User: The target is a SWIM-type domain-containing protein from a marine sediment metagenome, possibly just one domain of it, and the binder is a nanobody.

Target: MISDDIELNANHTHWMMASYKHYVIADHDAENRITDQEKGERVKWCKENLDLRYYRNNPSWCCSSQVNKSGHCPHWVFYFMKVEDAAAFKLRWK

Starting nanobody: QVQLVETGGGLVQPGGSLKLSCAASGSSYTYQVWGWYRQAPGKQRELVATMAGDVARISEDSVKGRFTISRDNAKNTVYLQMNSLKPEDTAVYYCNAFPDVYSDEDYWGQGTQVTVSS

Co-folded model of the target and the binder:
């Protein structure tokens, strides 16, 4: 059982894009994913610094791994309903 | 073409105030994503405050309640009001800006020194 409902399976990302207009790719590049520890650090920061609200049972921010455009390996992507949350995340982790 | 210029730094006694400005020039559009960072000697640069559109956020706990970020879209400028300054706030302060959250191109200012000393 997943203990956090903000970490979603990559297979659900298509319908997630309809709910989330803003995103930040967290991986360093197509061949160099962030580690589980680095992903955990970003999730912790979001829990401490961004409001988490639910709209029709969807969290206002979440993350998921997904295959990049080249199809090589999953990318960690953070999704946000609010542009200001995406901007704060981008500035923190750039 | 695009330049960010920080101003307003200087030497101030503990408990004093300073207001930093960061103005963007050479751009045909208003910047939507701004960050203030600081770097003290021997330390890594840290994010202090952000402005996304009109939404302000203080990112560093030690300055919450003392620092305020604001913007003037007509002047393409962001400000950092720093009150109740402490010696630990001594650093070079840098601004950073993206046109929007989706842009890969950002710009940095040259930095402005803030020194808080008795």
């Amino acid at each position: 059982m997943i203990s956090d409902d903000i970490e979603l399976n990559a297979n659900h990302t298509h319908w997630m894009m309809a709910s989330y207009k803003h995103y930040v790719i967290a991986d360093h590049d197509a061949e160099n994913r962030i580690t589980d520890q680095e992903k955990g650090e970003r999730v912790k920061w979001c829990k401490e610094n961004l409001d988490l609200r639910y709209y029709r049972n969807n969290p206002s921010w979440c993350c998921s791994s997904q295959v990049n455009k080249s199809g090589h390996c999953p990318h960690w992507v953070f999704y946000f309903m609010k542009v200001e949350d995406a901007a704060a995340f981008k500035l923190r982790w750039k | 073409q695009v330049q960010l210029v920080e101003t307003g730094g200087g030497l101030v006694q503990p408990g004093g105030s300073l207001k930093l400005s960061c103005a963007a020039s050479g751009s045909s559009y208003t910047y939507q994503v701004w960050g203030w960072y600081r770097q003290a000697p021997g330390k890594q640069r840290e994010l202090v405050a952000t402005m996304a559109g009109d939404v302000a956020r203080i990112s560093e706990d030690s300055v919450k309640g003392r620092f305020t970020i604001s913007r003037d879209n007509a002047k393409n400028t962001v400000y950092l009001q720093m009150n109740s300054l402490k010696p630990e706030d001594t650093a070079v302060y840098y601004c950073n800006a993206f046109p929007d959250v989706y842009s890969d191109e950002d710009y940095w200012g040259q930095g402005t020194q803030v020194t808080v000393s008795s």

Where does the nanobody sit?

Model: Mainly on the target's helical stretch from V83 to R92 and the terminal K94, with CDR3 also reaching the strand around H22. Numbering is sequential along each chain, not by an antibody scheme. All structures and outcomes here are computed, not measured.

User: The first variant changes the nanobody by G35T, V101G, S103G and D104N. G35 grazes target L91, V101 lies against V83, A86 and A87, and the backbones of V101 and S103 hydrogen-bond to K90. D104 has no steady contact. Does this raise, lower or preserve predicted binding?

Model: It lowers it sharply, leaving no reliable pose. The glycines may loosen CDR3, or threonine may crowd L91, but no substitution can be singled out.

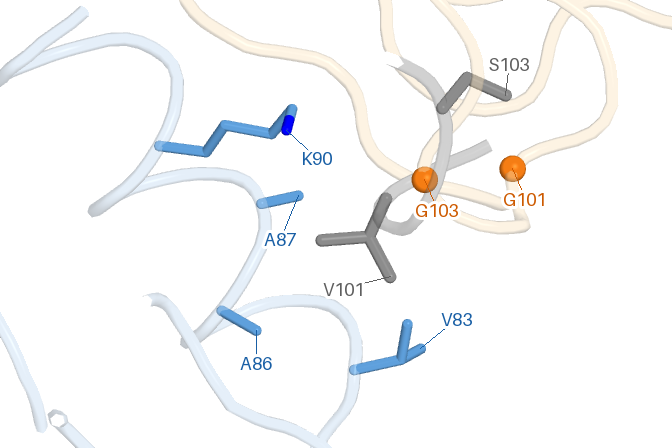
V101G and S103G laid onto the earlier pose near target V83, A86, A87 and K90, with old side chains gray, new ones orange and target residues blue. In every panel, a dashed line is a polar contact in that particular model; a bond that most other predictions lack is treated as absent in the text.

User: Take V33W, G35F, F98Q and Y102D. V33 touches target A87 and L91, G35 skims L91, F98 rests on K90, L91 and K94, and Y102 hydrogen-bonds to H22 and the K21 backbone. Is this variant expected to bind worse?

Model: Yes, far worse, with no dependable pose. Adding two bulky rings while removing F98's ring plausibly spoils the fit around L91.

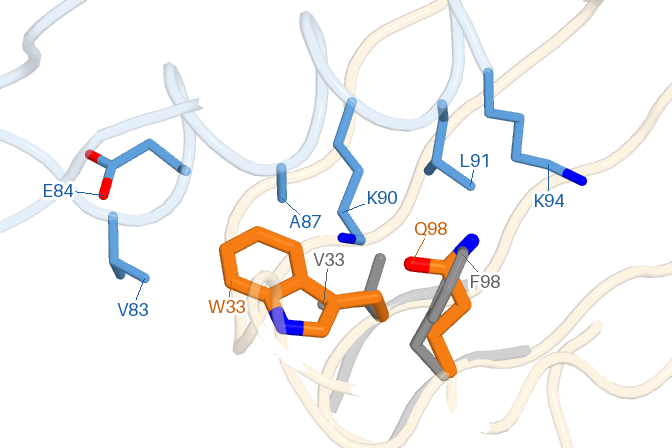
V33W and F98Q laid onto the earlier pose near target A87, K90, L91 and K94.

User: Characterise V101Y alone, which replaces the valine lying against target V83, A86 and A87.

Model: Unfavourable: predicted binding suffers. The tyrosine keeps V83, A86 and the backbone bond to K90, reaches H22 and V24, and hydrogen-bonds to the Y23 backbone. It loses A87, so a compact side chain may sit better on the helix despite touching less.

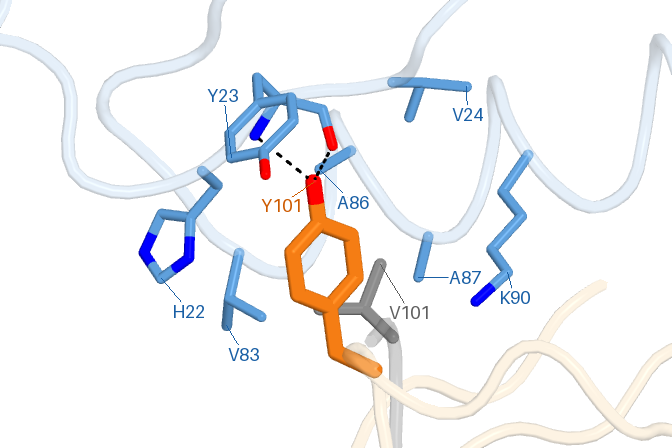
V101Y with target H22, Y23, V24, V83, A86, A87 and K90.

User: A52, in CDR2, sits against target E84. Is A52P predicted to be beneficial, detrimental or neutral?

Model: Strongly detrimental, and no convincing pose emerges. Proline restricts the backbone and removes its amide hydrogen, which may distort CDR2.

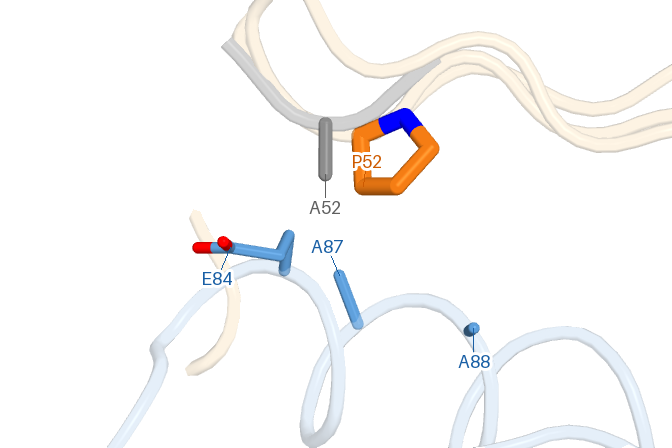
A52P with target E84, A87 and A88.

User: Does A52K, at the same spot beside target E84, hold on more tightly?

Model: Seemingly not; its predicted grip loosens greatly and the pose is uncertain. Lysine could in principle pair with glutamate, but both replacements suggest a snug position suited to alanine.

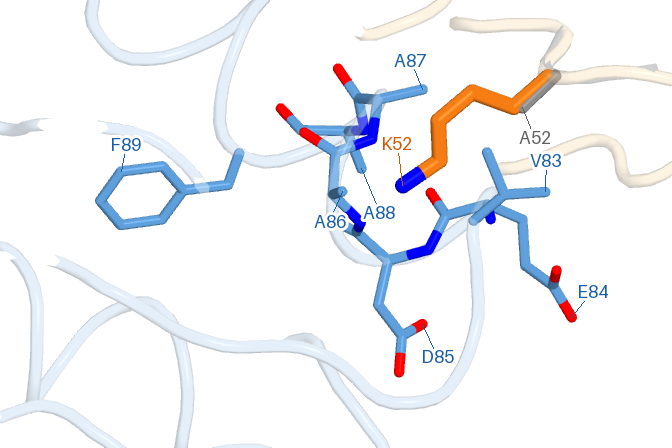
A52K laid onto the earlier pose near target residues V83 to F89.

User: D106 forms a salt bridge with target K94. Does D106Y raise, lower or preserve predicted binding?

Model: It lowers it. Tyrosine only brushes K94, and the nanobody's Y37 loses its packing on that lysine. Losing the opposite charge is the likely cost.

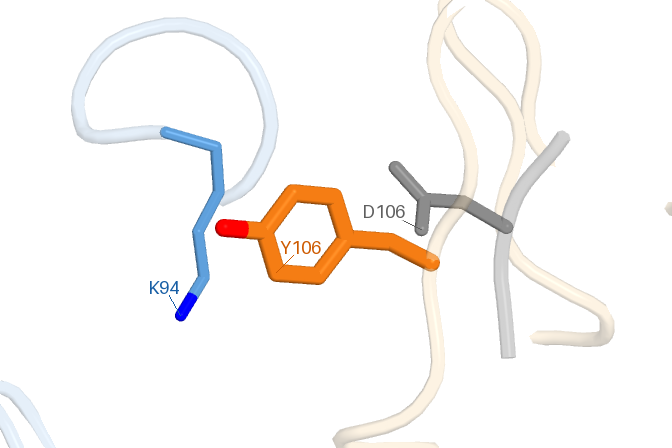
D106Y with target K94.

User: N96 also lies against target K94. Is the N96I variant expected to bind worse?

Model: No, about equally, so the starting design stays. Isoleucine touches both L91 and K94. Nanobody R45 gains a hydrogen bond to the K94 backbone and D106 packs closer, but Y37 and W108 lose their packing on K94, and V101 leaves A87. These shifts may cancel.

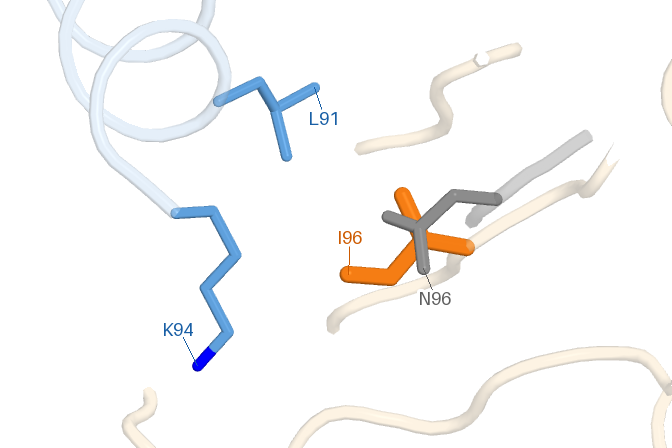
N96I with target L91 and K94.

User: Characterise G35D, T50E, R57T and D104P together. G35 grazes target L91, T50 packs against it, R57 touches A88, and D104 has no lasting contact.

Model: Very unfavourable: predicted binding suffers and no pose is trustworthy. Two acids beside a leucine would be costly to bury, though the other substitutions may contribute.

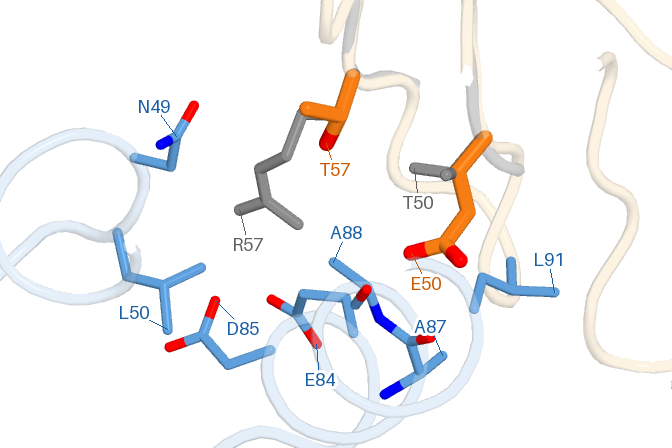
T50E and R57T laid onto the earlier pose near target E84, D85, A88 and L91.

User: Choose a label for G35F alone, at the glycine skimming target L91: beneficial, detrimental or neutral.

Model: Severely detrimental in the prediction, without a credible pose. The missing side chain of glycine probably leaves room for L91, which a ring would take away. This substitution could by itself explain the earlier loss with V33W, F98Q and Y102D.

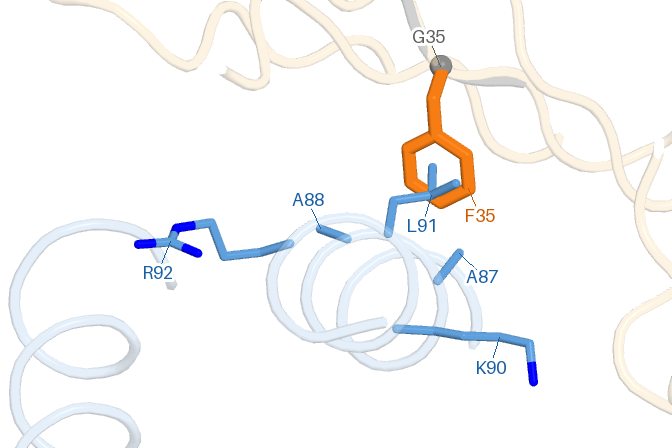
G35F laid onto the earlier pose near target A87, A88, K90, L91 and R92.

User: R57 touches target A88. Does the R57F variant hold on more tightly?

Model: Seemingly not; its modelled grip loosens. The ring meets W45, N49 and L50 as well as A88, so contacts alone don't explain it. Arginine's charge may be useful near the target's acidic E84 and D85.

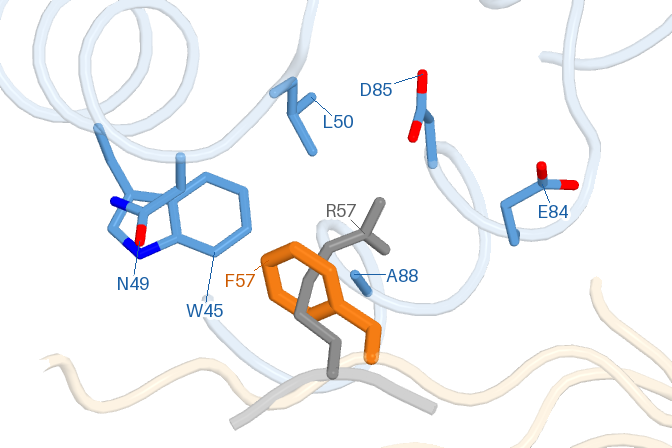
R57F with target W45, N49, L50, E84, D85 and A88.

User: S28, in CDR1, has no steady contact with the target. Does S28K raise, lower or preserve predicted binding?

Model: It preserves it. The lysine also stays clear of the target, which probably explains the indifference. The starting design remains the best design so far.

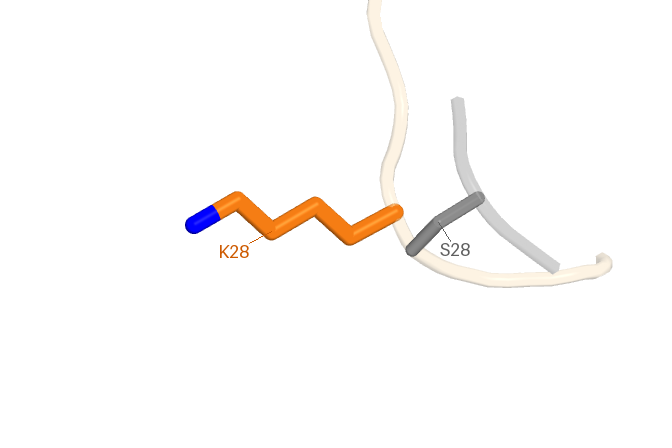
S28K, with no target residue close enough to draw.

User: Y102 packs against target H22 and hydrogen-bonds to it and to the K21 backbone. Is the Y102Q variant expected to bind worse?

Model: No, better, and it becomes the best design so far. Glutamine instead lies against Y23 and hydrogen-bonds to its backbone. A slim, flexible amide may suit this strand better than a rigid ring.

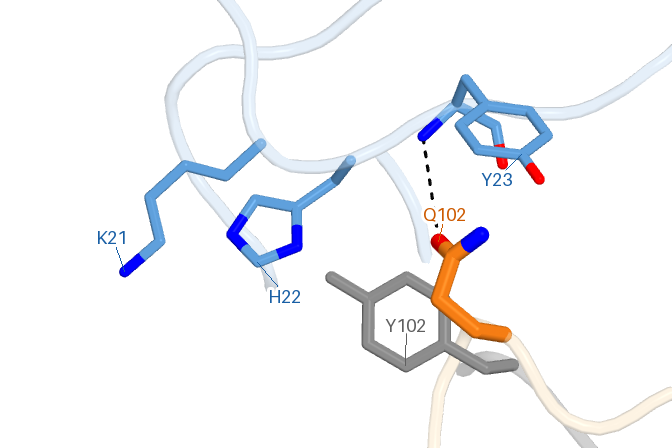
Y102Q with target K21, H22 and Y23.

User: With Q102 in place, R57 only lightly touches target N49 and A88. Characterise R57Y.

Model: Unfavourable: predicted binding suffers. Tyrosine packs against W45, N49 and A88, yet, as with phenylalanine, the extra contact brings no benefit. Both results fit a preference for a flexible, positive side chain.

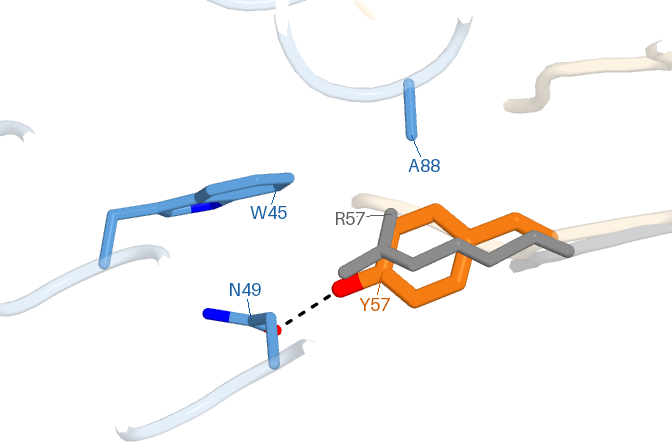
R57Y with target W45, N49 and A88.

User: Now D54G, V55K, F98P and Q102S. D54 has no steady contact, V55 touches target E84, F98 rests on K90, L91 and K94, and Q102 bonds to Y23. Beneficial, detrimental or neutral?

Model: Heavily detrimental by prediction, with no reliable pose. F98P is a suspect, since it removes a central ring and constrains CDR3, but its effect is not isolated.

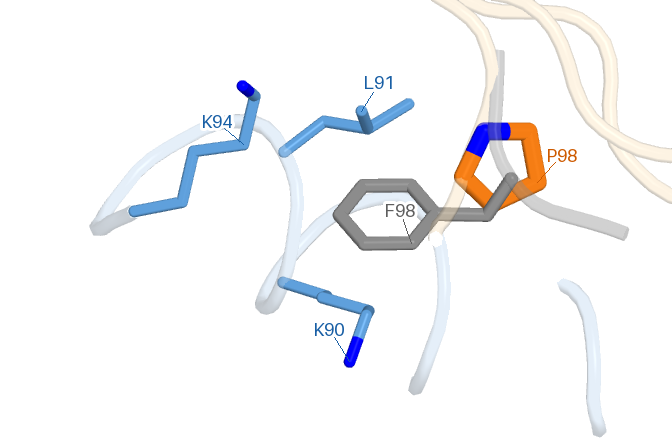
F98P laid onto the earlier pose near target K90, L91 and K94.

User: F98Y changes that same ring on target K90, L91 and K94. Does this variant hold on more tightly?

Model: Seemingly yes, in the prediction, and it joins Y102Q in the best design so far. Tyrosine keeps the packing and adds a hydrogen bond to K94, although Y37 loses its packing on that lysine. A ring with a polar tip likely suits lysines, whose hydrocarbon stems end in a charge.

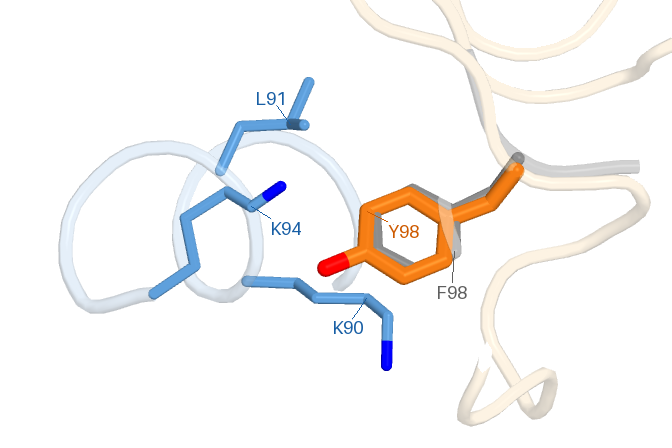
F98Y with target K90, L91 and K94.

User: Consider T30I, V55K, A56G and S59L. Of the old residues, only V55 steadily touches the target, at E84. Does this raise, lower or preserve predicted binding?

Model: It raises it, and all four are carried forward. K55 lies against E84, L59 reaches W45, and I30 and G56 make no steady contact. Nanobody T50 gains A88, while R57 leaves N49 and A88 for E84, coming near the like-charged K82. Y98 loses its hydrogen bond to K94. Positive charge near E84 and leucine against tryptophan may both help, but neither is tested alone.

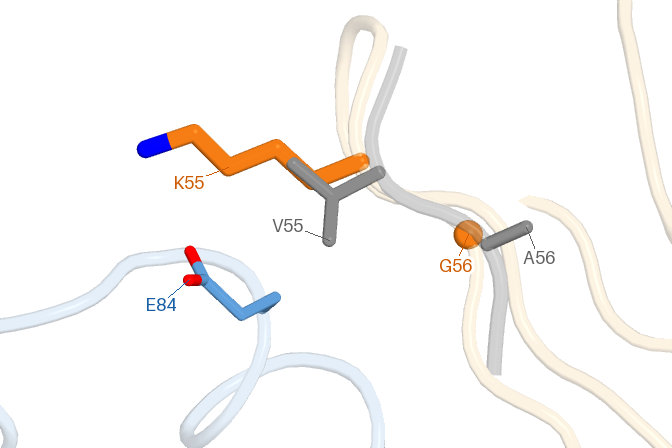
V55K and A56G with target E84.

User: S103 hydrogen-bonds to target K90 through its backbone. Is the S103D variant expected to bind worse?

Model: No, about equally, so serine stays. The backbone bond survives, which probably explains the tolerance, and no salt bridge to K90 appears. Nanobody V101 gains contact with V83, while Q102 loses a hydrogen bond to Y23.

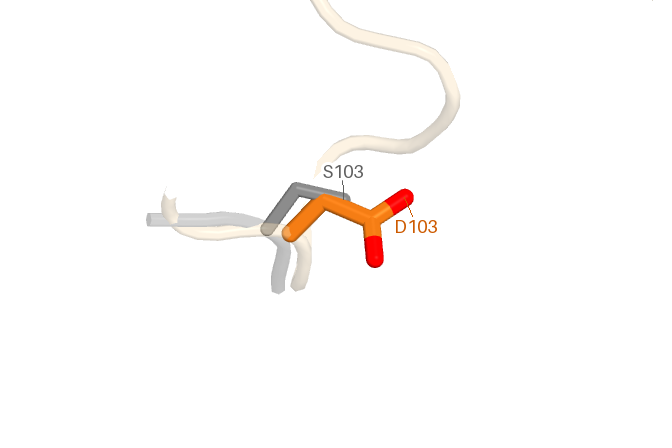
S103D, with no target residue close enough to draw.

User: Characterise G35D alone, at the glycine grazing target L91.

Model: Very unfavourable: predicted binding suffers and no dependable pose remains. Aspartate adds both bulk and charge beside the leucine. Every variant replacing G35 fares far worse, consistent with a need for empty space there.

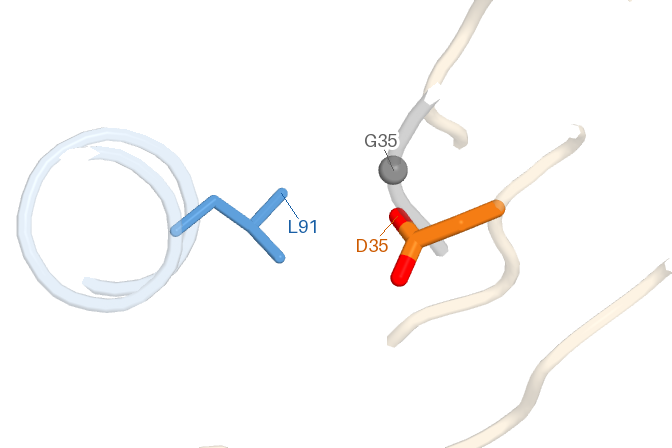
G35D with target L91.

User: Which design is best overall?

Model: The one carrying T30I, V55K, A56G, S59L, F98Y and Y102Q. It is predicted to bind far better than the start, with moderate confidence in its interface.

Final nanobody: QVQLVETGGGLVQPGGSLKLSCAASGSSYIYQVWGWYRQAPGKQRELVATMAGDKGRILEDSVKGRFTISRDNAKNTVYLQMNSLKPEDTAVYYCNAYPDVQSDEDYWGQGTQVTVSS

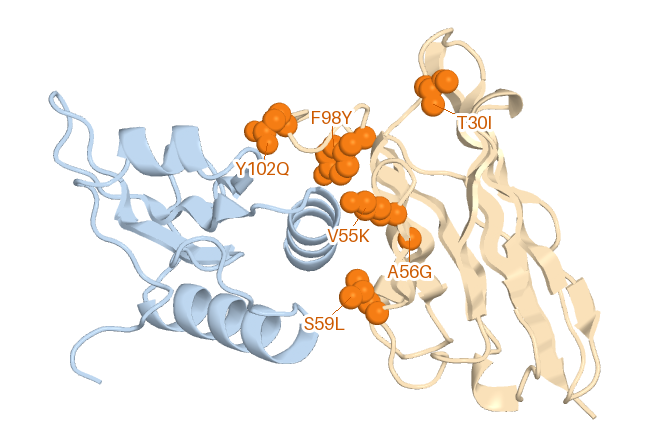
The whole final complex, with the target pale blue, the nanobody pale orange and side chains that differ from the start as orange spheres.

User: What does this target want from a binder?

Model: The predictions favour a close, largely nonpolar seat for target L91, formed by nanobody V33, Y37, L47, T50 and Y98, with glycine at 35 apparently leaving room. Target K94 is best served by an acid at 106, alongside the rings of Y37, Y98 and W108. Target K90 takes backbone hydrogen bonds from 101 and 103, with compact valine preferred at 101, and the strand at Y23 favours glutamine over tyrosine at 102.

In CDR2, the favoured design keeps alanine at 52 and brings positive charge to the target's acidic patch, with K55 against E84 and R57 forming a salt bridge with D85. L59 covers target W45, though its individual value, like that of K55, is unresolved.

The predictions argue against bulk or charge at 35, proline or lysine at 52, aromatic rings at 57 or 101, and trading the acid at 106 for tyrosine. On this surface, touching more residues does not by itself improve predicted binding.